# Mutating a minibinder against a Capnocytophaga DNA methyltransferase

Target sequence: MKNHTTSPLPFQGQKRKFVKHFKEALKHFPANATYIDLFGGSGLLSHTVKTTHPNARVIWNDYDDFAHRLALIPTTNEIIAQLRPIVANHPKGTRINEVKPTILEVLRQYPPEALDYITLSANLLFSGKYATSLEALAKDGFYAKVSQTPYNADGYLAGVERRQTDYRKLIAEFEYTPNTVFILDPPYLSTDISSYRGAQDWKLKDYLHIVKALNTMPRYIYFGSNKGQLLDLFDFLANEYNLPSPFNNTTRVTVSTSVNYSSSYEDLMIYKY

Starting binder sequence: GPLTEDQEAAAEVRGYLAAVIEDRSVSIPRRDLSLRVLKQLADEFADEENDGGMAESFAAARPHLPEEYRVPPR

The predicted pose of the binder on its target:
């Protein structure tokens, strides 16, 4: 199985900075356990479990249908190959408005459902901007960022089981299954309305429900941040009122993150084995 | 009747908020962050509360409070 330290396609919010720490944490967990990636996203964590523990049962909950984007790779590569000569005379990263109509004409030759707009955005738009339709893509300025190599996900999720369901149904399905490890990387808390990922509008109460669910899990790996300060609330309640905390007897790994949205914050990986 | 999952969480949050506000053993500066988070949660759950008030909120939170705080507020 090919080792991936990043998603084989562009994916906002992937945990690439955590992959090394995640591999170290996985050494504490059973090699033959059932691992359930409740908020699977691009599948990077599921891939990492399967490459670290090849005999584990790994379930990837693909709620946002990243599998569809993987299936579009041949079409995306065909498009990218057509774009390379169009932008060849432009220095990398420069604005390419003079060829934008030509690029859009290439895209218009495809049915809308055949276009991976997120990957196309990574090849054409300013860093961090993502369009979810051809109309949205056409509104932005284009840049010479077209990938010089084809995308490839061969073997990426080989041996990984796919689900597409509400995470609570998966928790309920496996609550009596022995030797189970839950992986929780819930959606990022965001107020940035220009971001596709911010359109999910998870609130602090949604994270409260996640934290309450952790109390029912003997083994888990949870990814969160200090932005909502929910961890500090549970630490206060545990210390001052001696309440049970899902974060008792856990290991915490902190990564300071450069600001992507307006302020510095810490990304955390918390695990109990 | 039994509460929904959201109604239960709302009652717990409001119970913790009331307990922390009324607890004279912990000064407001030491708990200011927790109060802000609890108030934000209470606001997000505004539509999930009935008008039964403090007694119902405290009853939902009581199993999670230390014994000395399990007396209903007055």
């Amino acid at each position: 199985m090919k080792n991936h330290t990043t998603s084989p396609l562009p994916f906002q919010g992937q945990k690439r900075k955590f992959v090394k720490h995640f591999k170290e944490a996985l050494k504490h967990f059973p090699a033959n356990a059932t691992y359930i990636d409740l908020f699977g996203g691009s599948g990077l964590l599921s891939h990492t479990v399967k490459t670290t523990h090849p005999n584990a049962r790994v379930i990837w909950n693909d709620y946002d249908d990243f599998a569809h984007r993987l299936a579009l790779i041949p079409t995306t590569n065909e498009i990218i190959a057509q774009l390379r000569p169009i932008v060849a005379n432009h220095p990398k990263g420069t604005r390419i408005n003079e060829v934008k109509p030509t690029i859009l004409e290439v895209l218009r030759q495809y049915p809308p459902e055949a276009l991976d707009y997120i990957t196309l955005s990574a090849n054409l738009l300013f860093s961090g901007k993502y369009a979810t339709s051809l109309e949205a893509l056409a509104k932005d300025g284009f840049y010479a960022k077209v990938s010089q190599t084809p995308y490839n996900a061969d073997g990426y999720l080989a041996g990984v089981e796919r689900r597409q369901t509400d995470y609570r149904k998966l928790i309920a399905e496996f609550e009596y299954t022995p030797n189970t490890v839950f992986i929780l990387d819930p959606p990022y808390l965001s107020t940035d309305i220009s971001s596709y990922r911010g359109a999910q509008d998870w609130k602090l109460k949604d994270y409260l429900h996640i934290v309450k669910a952790l109390n029912t899990m003997p083994r888990y790996i949870y990814f969160g941040s200090n932005k909502g300060q929910l961890l500090d609330l549970f630490d206060f309640l545990a210390n001052e009122y001696n309440l049970p905390s899902p974060f008792n007897n856990t290991t915490r790994v902190t990564v300071s993150t450069s600001v992507n949205y307006s302020s510095s914050y810490e990304d955390l990986m918390i695990y109990k084995y | 009747g039994p509460l929904t999952e959201d109604q239960e969480a709302a009652a717990e949050v409001r119970g913790y908020l009331a307990a922390v506000i009324e607890d004279r053993s912990v000064s407001i500066p030491r708990r200011d962050l927790s109060l802000r988070v609890l108030k934000q949660l209470a606001d997000e759950f505004a539509d999930e509360e009935n008008d039964g008030g403090m007694a119902e909120s405290f009853a939902a939170a009581r199993p999670h409070l230390p014994e000395e705080y399990r007396v209903p507020p007055r």

The target is an adenine-specific DNA methyltransferase from Capnocytophaga, and the binder has 74 residues. Every structure and binding outcome here is computed rather than measured.

The site is a mostly helical, hydrophobic surface running from target Leu204 and Leu208 through Leu233 to Phe236, Leu237, Tyr241 and Leu243, with charged residues such as Lys205, Lys212 and Glu240 alongside. The binder's second helix covers it from Phe236 to Leu204. Its first helix sets Tyr16 and Val20 against the Phe236 end and makes polar contacts with target Arg168, His209 and Lys212. Each variant is made from the working design, meaning the best so far, and compared with it.

1. Here's my read on Q40R: a large predicted loss in affinity. Binder Gln40, on the second helix, rests against target Leu204, and with arginine there the binder cannot be placed reliably. A longer, charged side chain may be awkward beside that leucine in this design, though the contacts don't establish a cause.

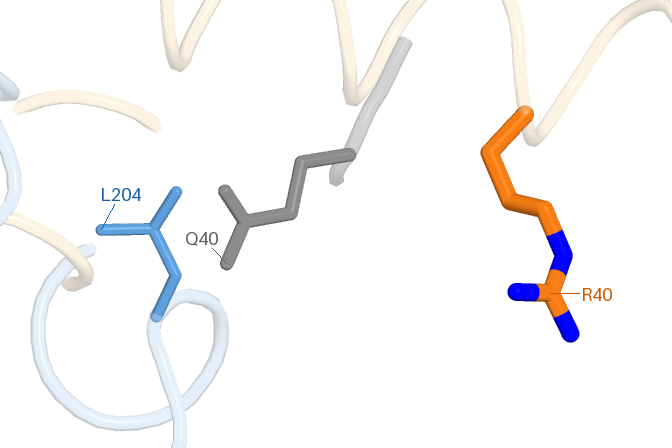
Q40R overlaid on the earlier pose near target Leu204, with the old side chain gray, the new one orange and the target's residues blue. Dashes in these pictures mark polar contacts in a single prediction; some don't hold up in repeat predictions, and the text doesn't count them.

2. Modelling R31L+S34Y against the target places it far below the working design. Binder Arg31 and Ser34 both lie against target Phe236, and the variant has no dependable binding mode. Tyrosine may be too bulky for the serine's space, but the two effects can't be separated.

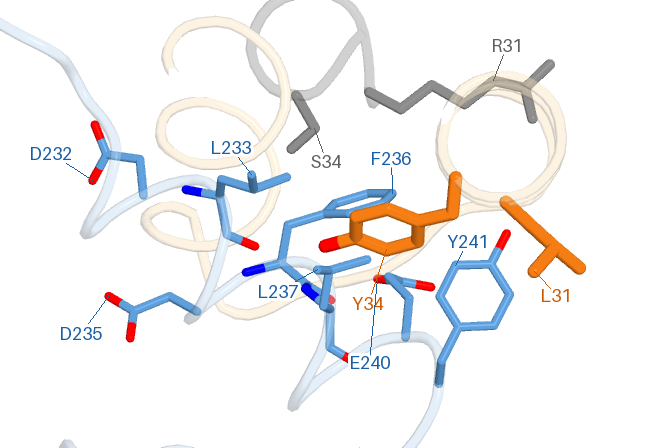
R31L+S34Y overlaid on the earlier pose, with target Leu233, Phe236 and Leu237.

3. If F45I is built into this binder, the target is expected to find it a much looser partner. Binder Phe45, on the second helix, covers target Lys205 and Leu208. Isoleucine leaves the docking uncertain, perhaps because a shorter, branched side chain can't span the same surface.

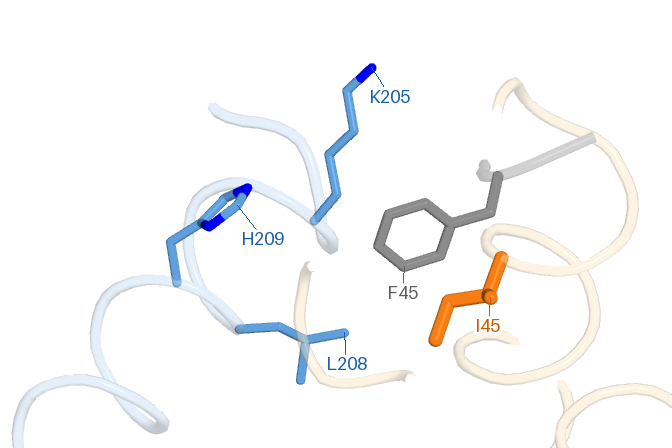
F45I with target Lys205, Leu208 and His209.

4. Think of E44Y as a major downgrade to predicted binding. Binder Glu44 lies along target Lys203, Leu204 and Lys205, hydrogen bonding to the backbone of the latter two. No convincing complex emerges with tyrosine, which presumably can't reproduce the carboxylate's hold on the main chain.

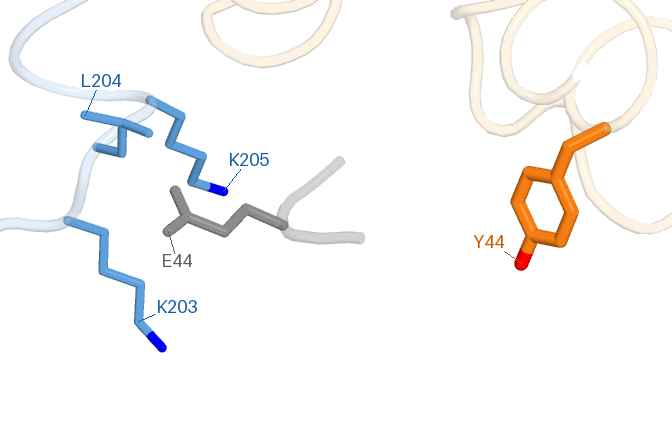
E44Y overlaid on the earlier pose, with target Lys203, Leu204 and Lys205.

5. My read on D23I is a steep drop in predicted affinity. Binder Asp23, in the loop between the helices, touches target Tyr241 and hydrogen bonds to it. With isoleucine, the binder's position becomes unclear. That side chain can't make the bond, and it may also suit the turn poorly.

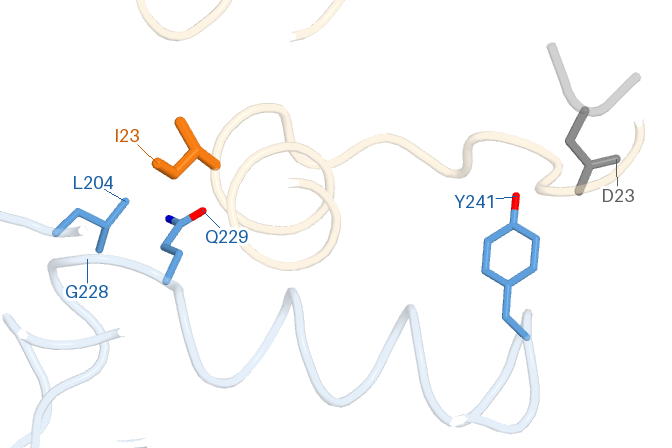
D23I overlaid on the earlier pose, with target Leu204, Gln229 and Tyr241.

6. The calculation puts R31G far below the working design. Glycine removes the binder side chain that leans on target Phe236, and no trustworthy pose remains. It may weaken the helix too, though loss of the arginine is what this shares with variant 2.

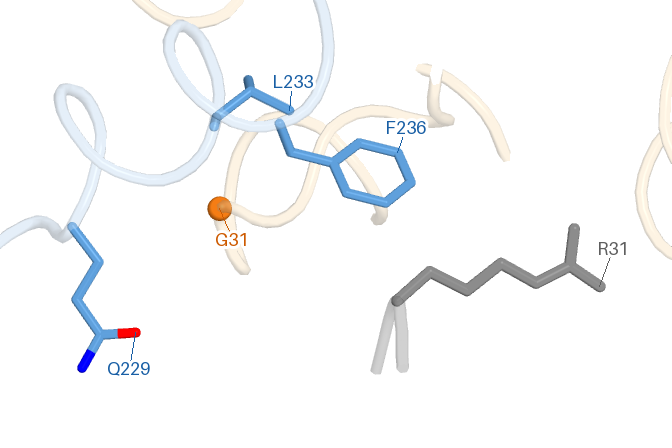
R31G overlaid on the earlier pose, with target Gln229, Leu233 and Phe236.

7. With D23M+L38Y, the target is predicted to find the binder a far looser partner. Binder Asp23 normally meets target Tyr241, and binder Leu38 meets target Leu233, but the variant can't be docked with confidence. Tyrosine could crowd Leu233, although variant 5 suggests that losing the aspartate might be enough.

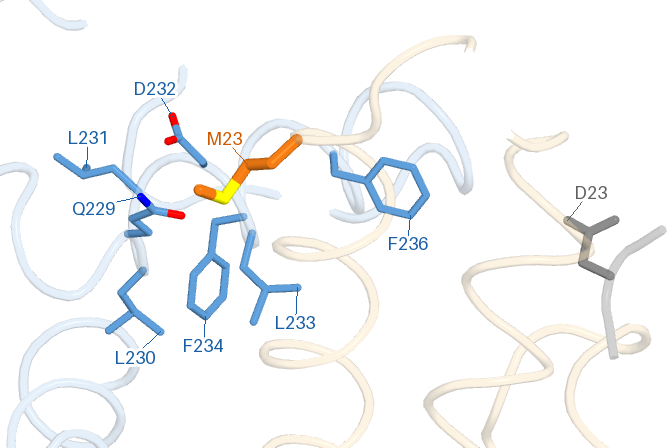
D23M overlaid on the earlier pose, with target residues including Leu233, Phe234 and Phe236.

8. Count F45V as a severe downgrade to modelled binding. Valine is smaller still than isoleucine, and again there is no well-defined complex. Together, the two results suggest that target Lys205 and Leu208 need the reach and flat face of binder Phe45 as well as its hydrophobicity.

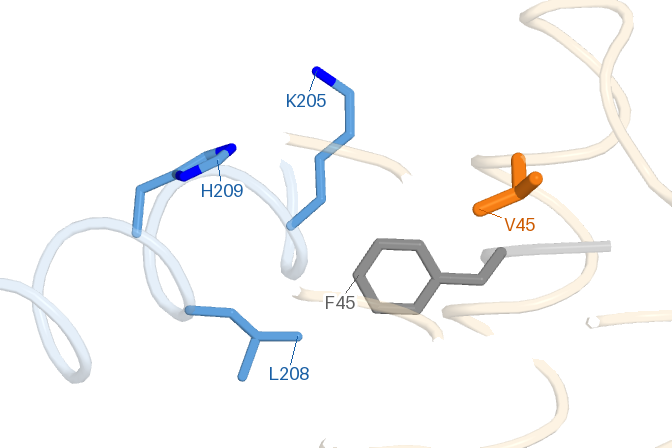
F45V with target Lys205, Leu208 and His209.

9. Here's my read on E49I: a large predicted gain in affinity. Binder position 49, on the second helix, makes no lasting target contact as either residue. Elsewhere, binder Val26 picks up target Glu240, which hardly explains so large a change. The effect may be indirect, through the binder's own packing or charge. E49I joins the working design.

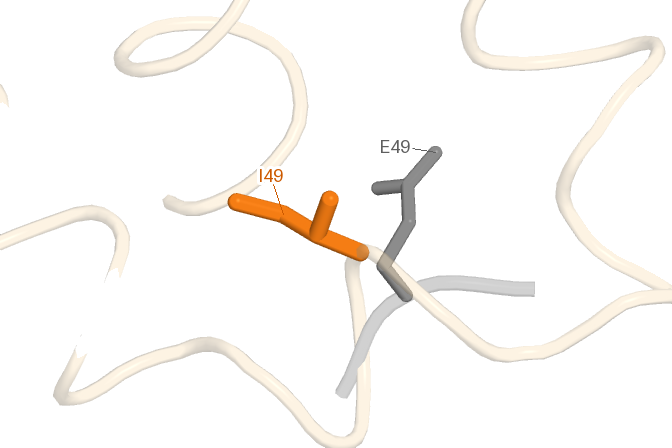
E49I, with no target residue near enough to draw.

10. Modelling places Y16L about level with the working design. Binder Tyr16 touches target Leu237 and Leu243, whereas leucine keeps only Leu237. A medium-sized hydrophobic side chain seems sufficient here, but it offers no advantage, so tyrosine stays.

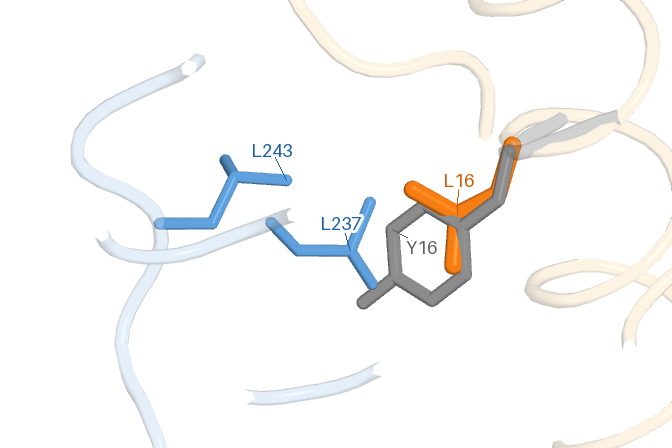
Y16L with target Leu237 and Leu243.

11. If A9P+Q40R goes in, expect a much looser partner for the target. Binder Pro9 still meets target Lys212, as alanine did, and binder Arg40 still meets target Leu204, but the binder shifts on the site. Proline may distort the first helix, yet Q40R was damaging alone, so I can't apportion the loss.

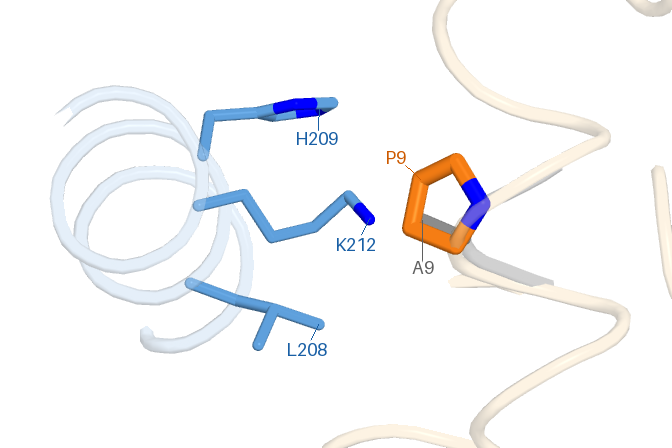
A9P with target Leu208, His209 and Lys212.

12. Think of R30Q+Y69L as an upgrade to predicted binding. Binder Gln30 stays against target Phe236 but gives up the arginine's salt bridge to Glu240, while binder loop residue 69 lets go of target Leu243. Binder Asp23 also loses its hydrogen bond to target Tyr241. In return, binder Glu12 and Tyr16 gain packing against target Lys212 and Phe234, respectively. Closer seating of the first helix may outweigh the losses, though neither mutation can be credited alone. Both are carried forward.

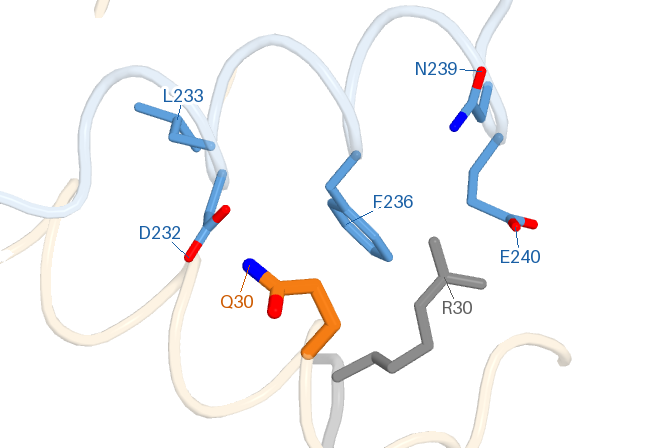
R30Q with target Phe236, Asn239 and Glu240.

13. I read V37E as a heavy loss in predicted affinity. Binder Val37 sits midway along the second helix against target Gln229 and Leu233, and glutamate leaves no credible docked arrangement. The likely cost is burying a charge against a largely nonpolar surface.

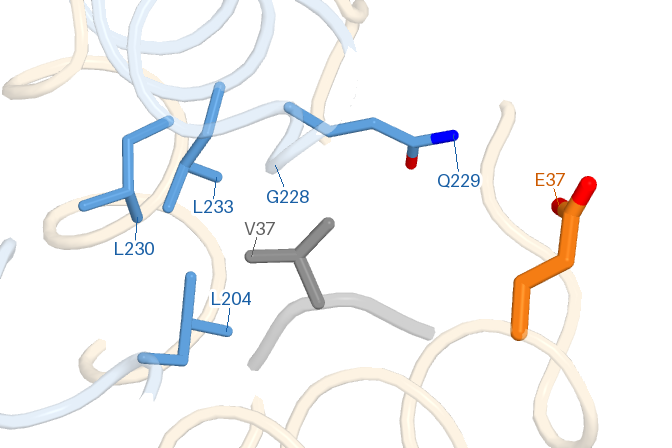
V37E overlaid on the earlier pose, with target Gln229, Leu230 and Leu233.

14. The prediction for Q30R+Q40R falls below the working design. Binder Arg40 keeps target Leu204, but the restored Arg30 only grazes target Phe236 and its neighbors, without regaining Glu240. Binder Asp23 recovers its hydrogen bond, while Glu12 and Tyr16 lose their new packing and Glu48 loses a salt bridge to target Lys205. Much of this reverses variant 12, which points toward position 30 without isolating it.

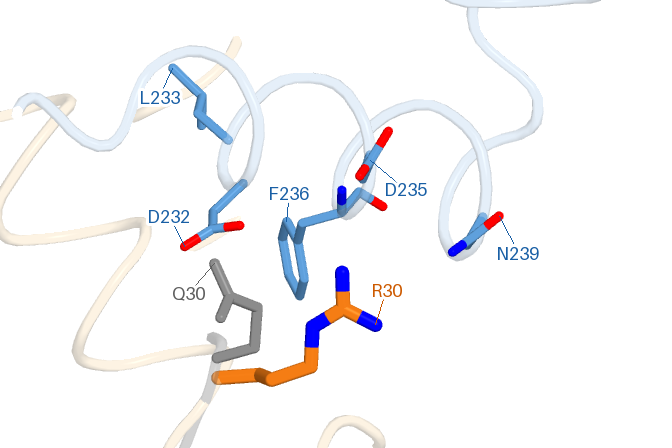
Q30R with target Asp232, Asp235, Phe236 and Asn239.

15. With R14M+Q40R, the target is expected to find an essentially unchanged partner. Binder position 14, on the first helix, has no persistent target contact before or after, while Arg40 reaches target Ile193 as well as Leu204. The binder moves: its Asp6 pairs with target Arg168, its Val13 meets Leu208, its Tyr16 trades Phe234 and Leu237 for Tyr241, and its Glu12 loses packing against Lys212. Arginine at 40 therefore seems tolerable in some settings. Neither mutation is kept.

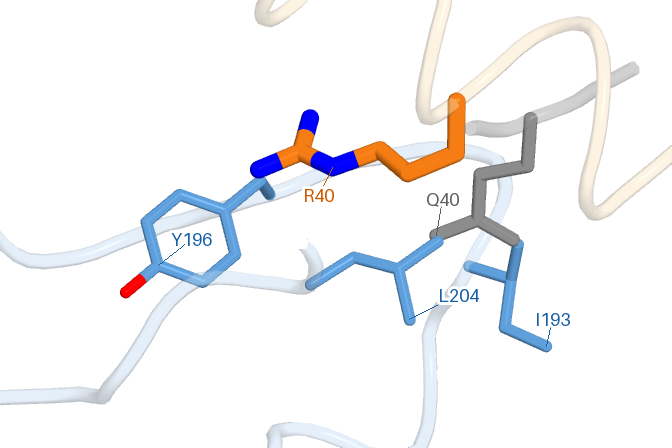
Q40R with target Ile193, Tyr196 and Leu204.

16. Take Y16A+Q30M as a downgrade to computed binding. Binder Tyr16 covers target Phe234, Leu237 and Leu243, whereas alanine just brushes Leu237. Binder Met30 keeps target Phe236 and adds Leu233. Among other changes, binder Val26 and Ser34 lose packing, and Asp6 swaps target His209 for Arg168, ending up near the like-charged Asp206. Since leucine was tolerated at 16, I suspect the gap left by alanine, although methionine may contribute.

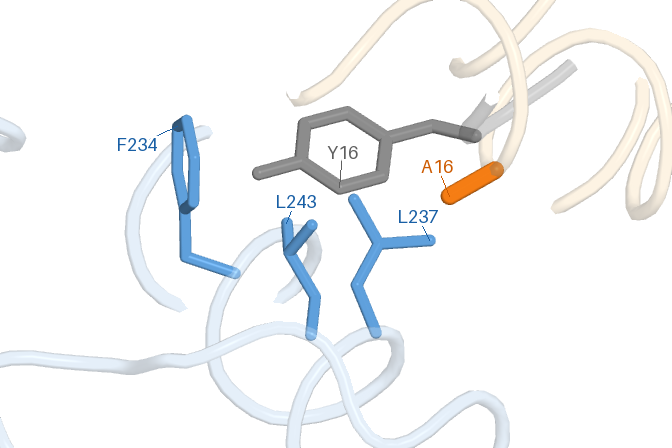
Y16A with target Phe234, Leu237 and Leu243.

The best design is variant 12, which carries R30Q+E49I+Y69L relative to the start. It is predicted to bind far better than the starting binder, with a confidently modelled interface.

Final binder sequence: GPLTEDQEAAAEVRGYLAAVIEDRSVSIPQRDLSLRVLKQLADEFADEINDGGMAESFAAARPHLPEELRVPPR

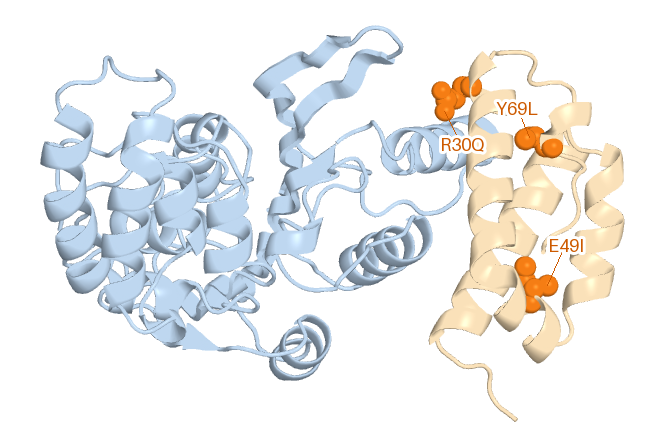
The whole final complex, with the target pale blue, the binder pale orange and the side chains changed by R30Q+E49I+Y69L as orange spheres.

The predictions favor a binder that covers this hydrophobic surface closely and anchors itself at the edge. On the second helix, that means an aromatic Phe45 over target Lys205 and Leu208, a Glu44 carboxylate on the target backbone, and a compact, nonpolar Val37 against target Leu233. Binder Leu38 and Leu41 complete that face, though neither is tested alone. Around target Phe236 and Tyr241, the favored binder keeps the long Arg31, the small Ser34 and the loop's Asp23, with a substantial hydrophobic residue, tyrosine or leucine, at 16.

They also favor Ile49, and Gln30 together with Leu69, so positions without steady target contacts deserve attention, and a salt bridge can be expendable. They argue against shrinking 45, charging 37, putting tyrosine at 44 or a hydrophobic residue at 23, and probably against glycine or proline within the contact helices. Glutamine is the safer choice at 40, where no variant carrying arginine improves predicted binding.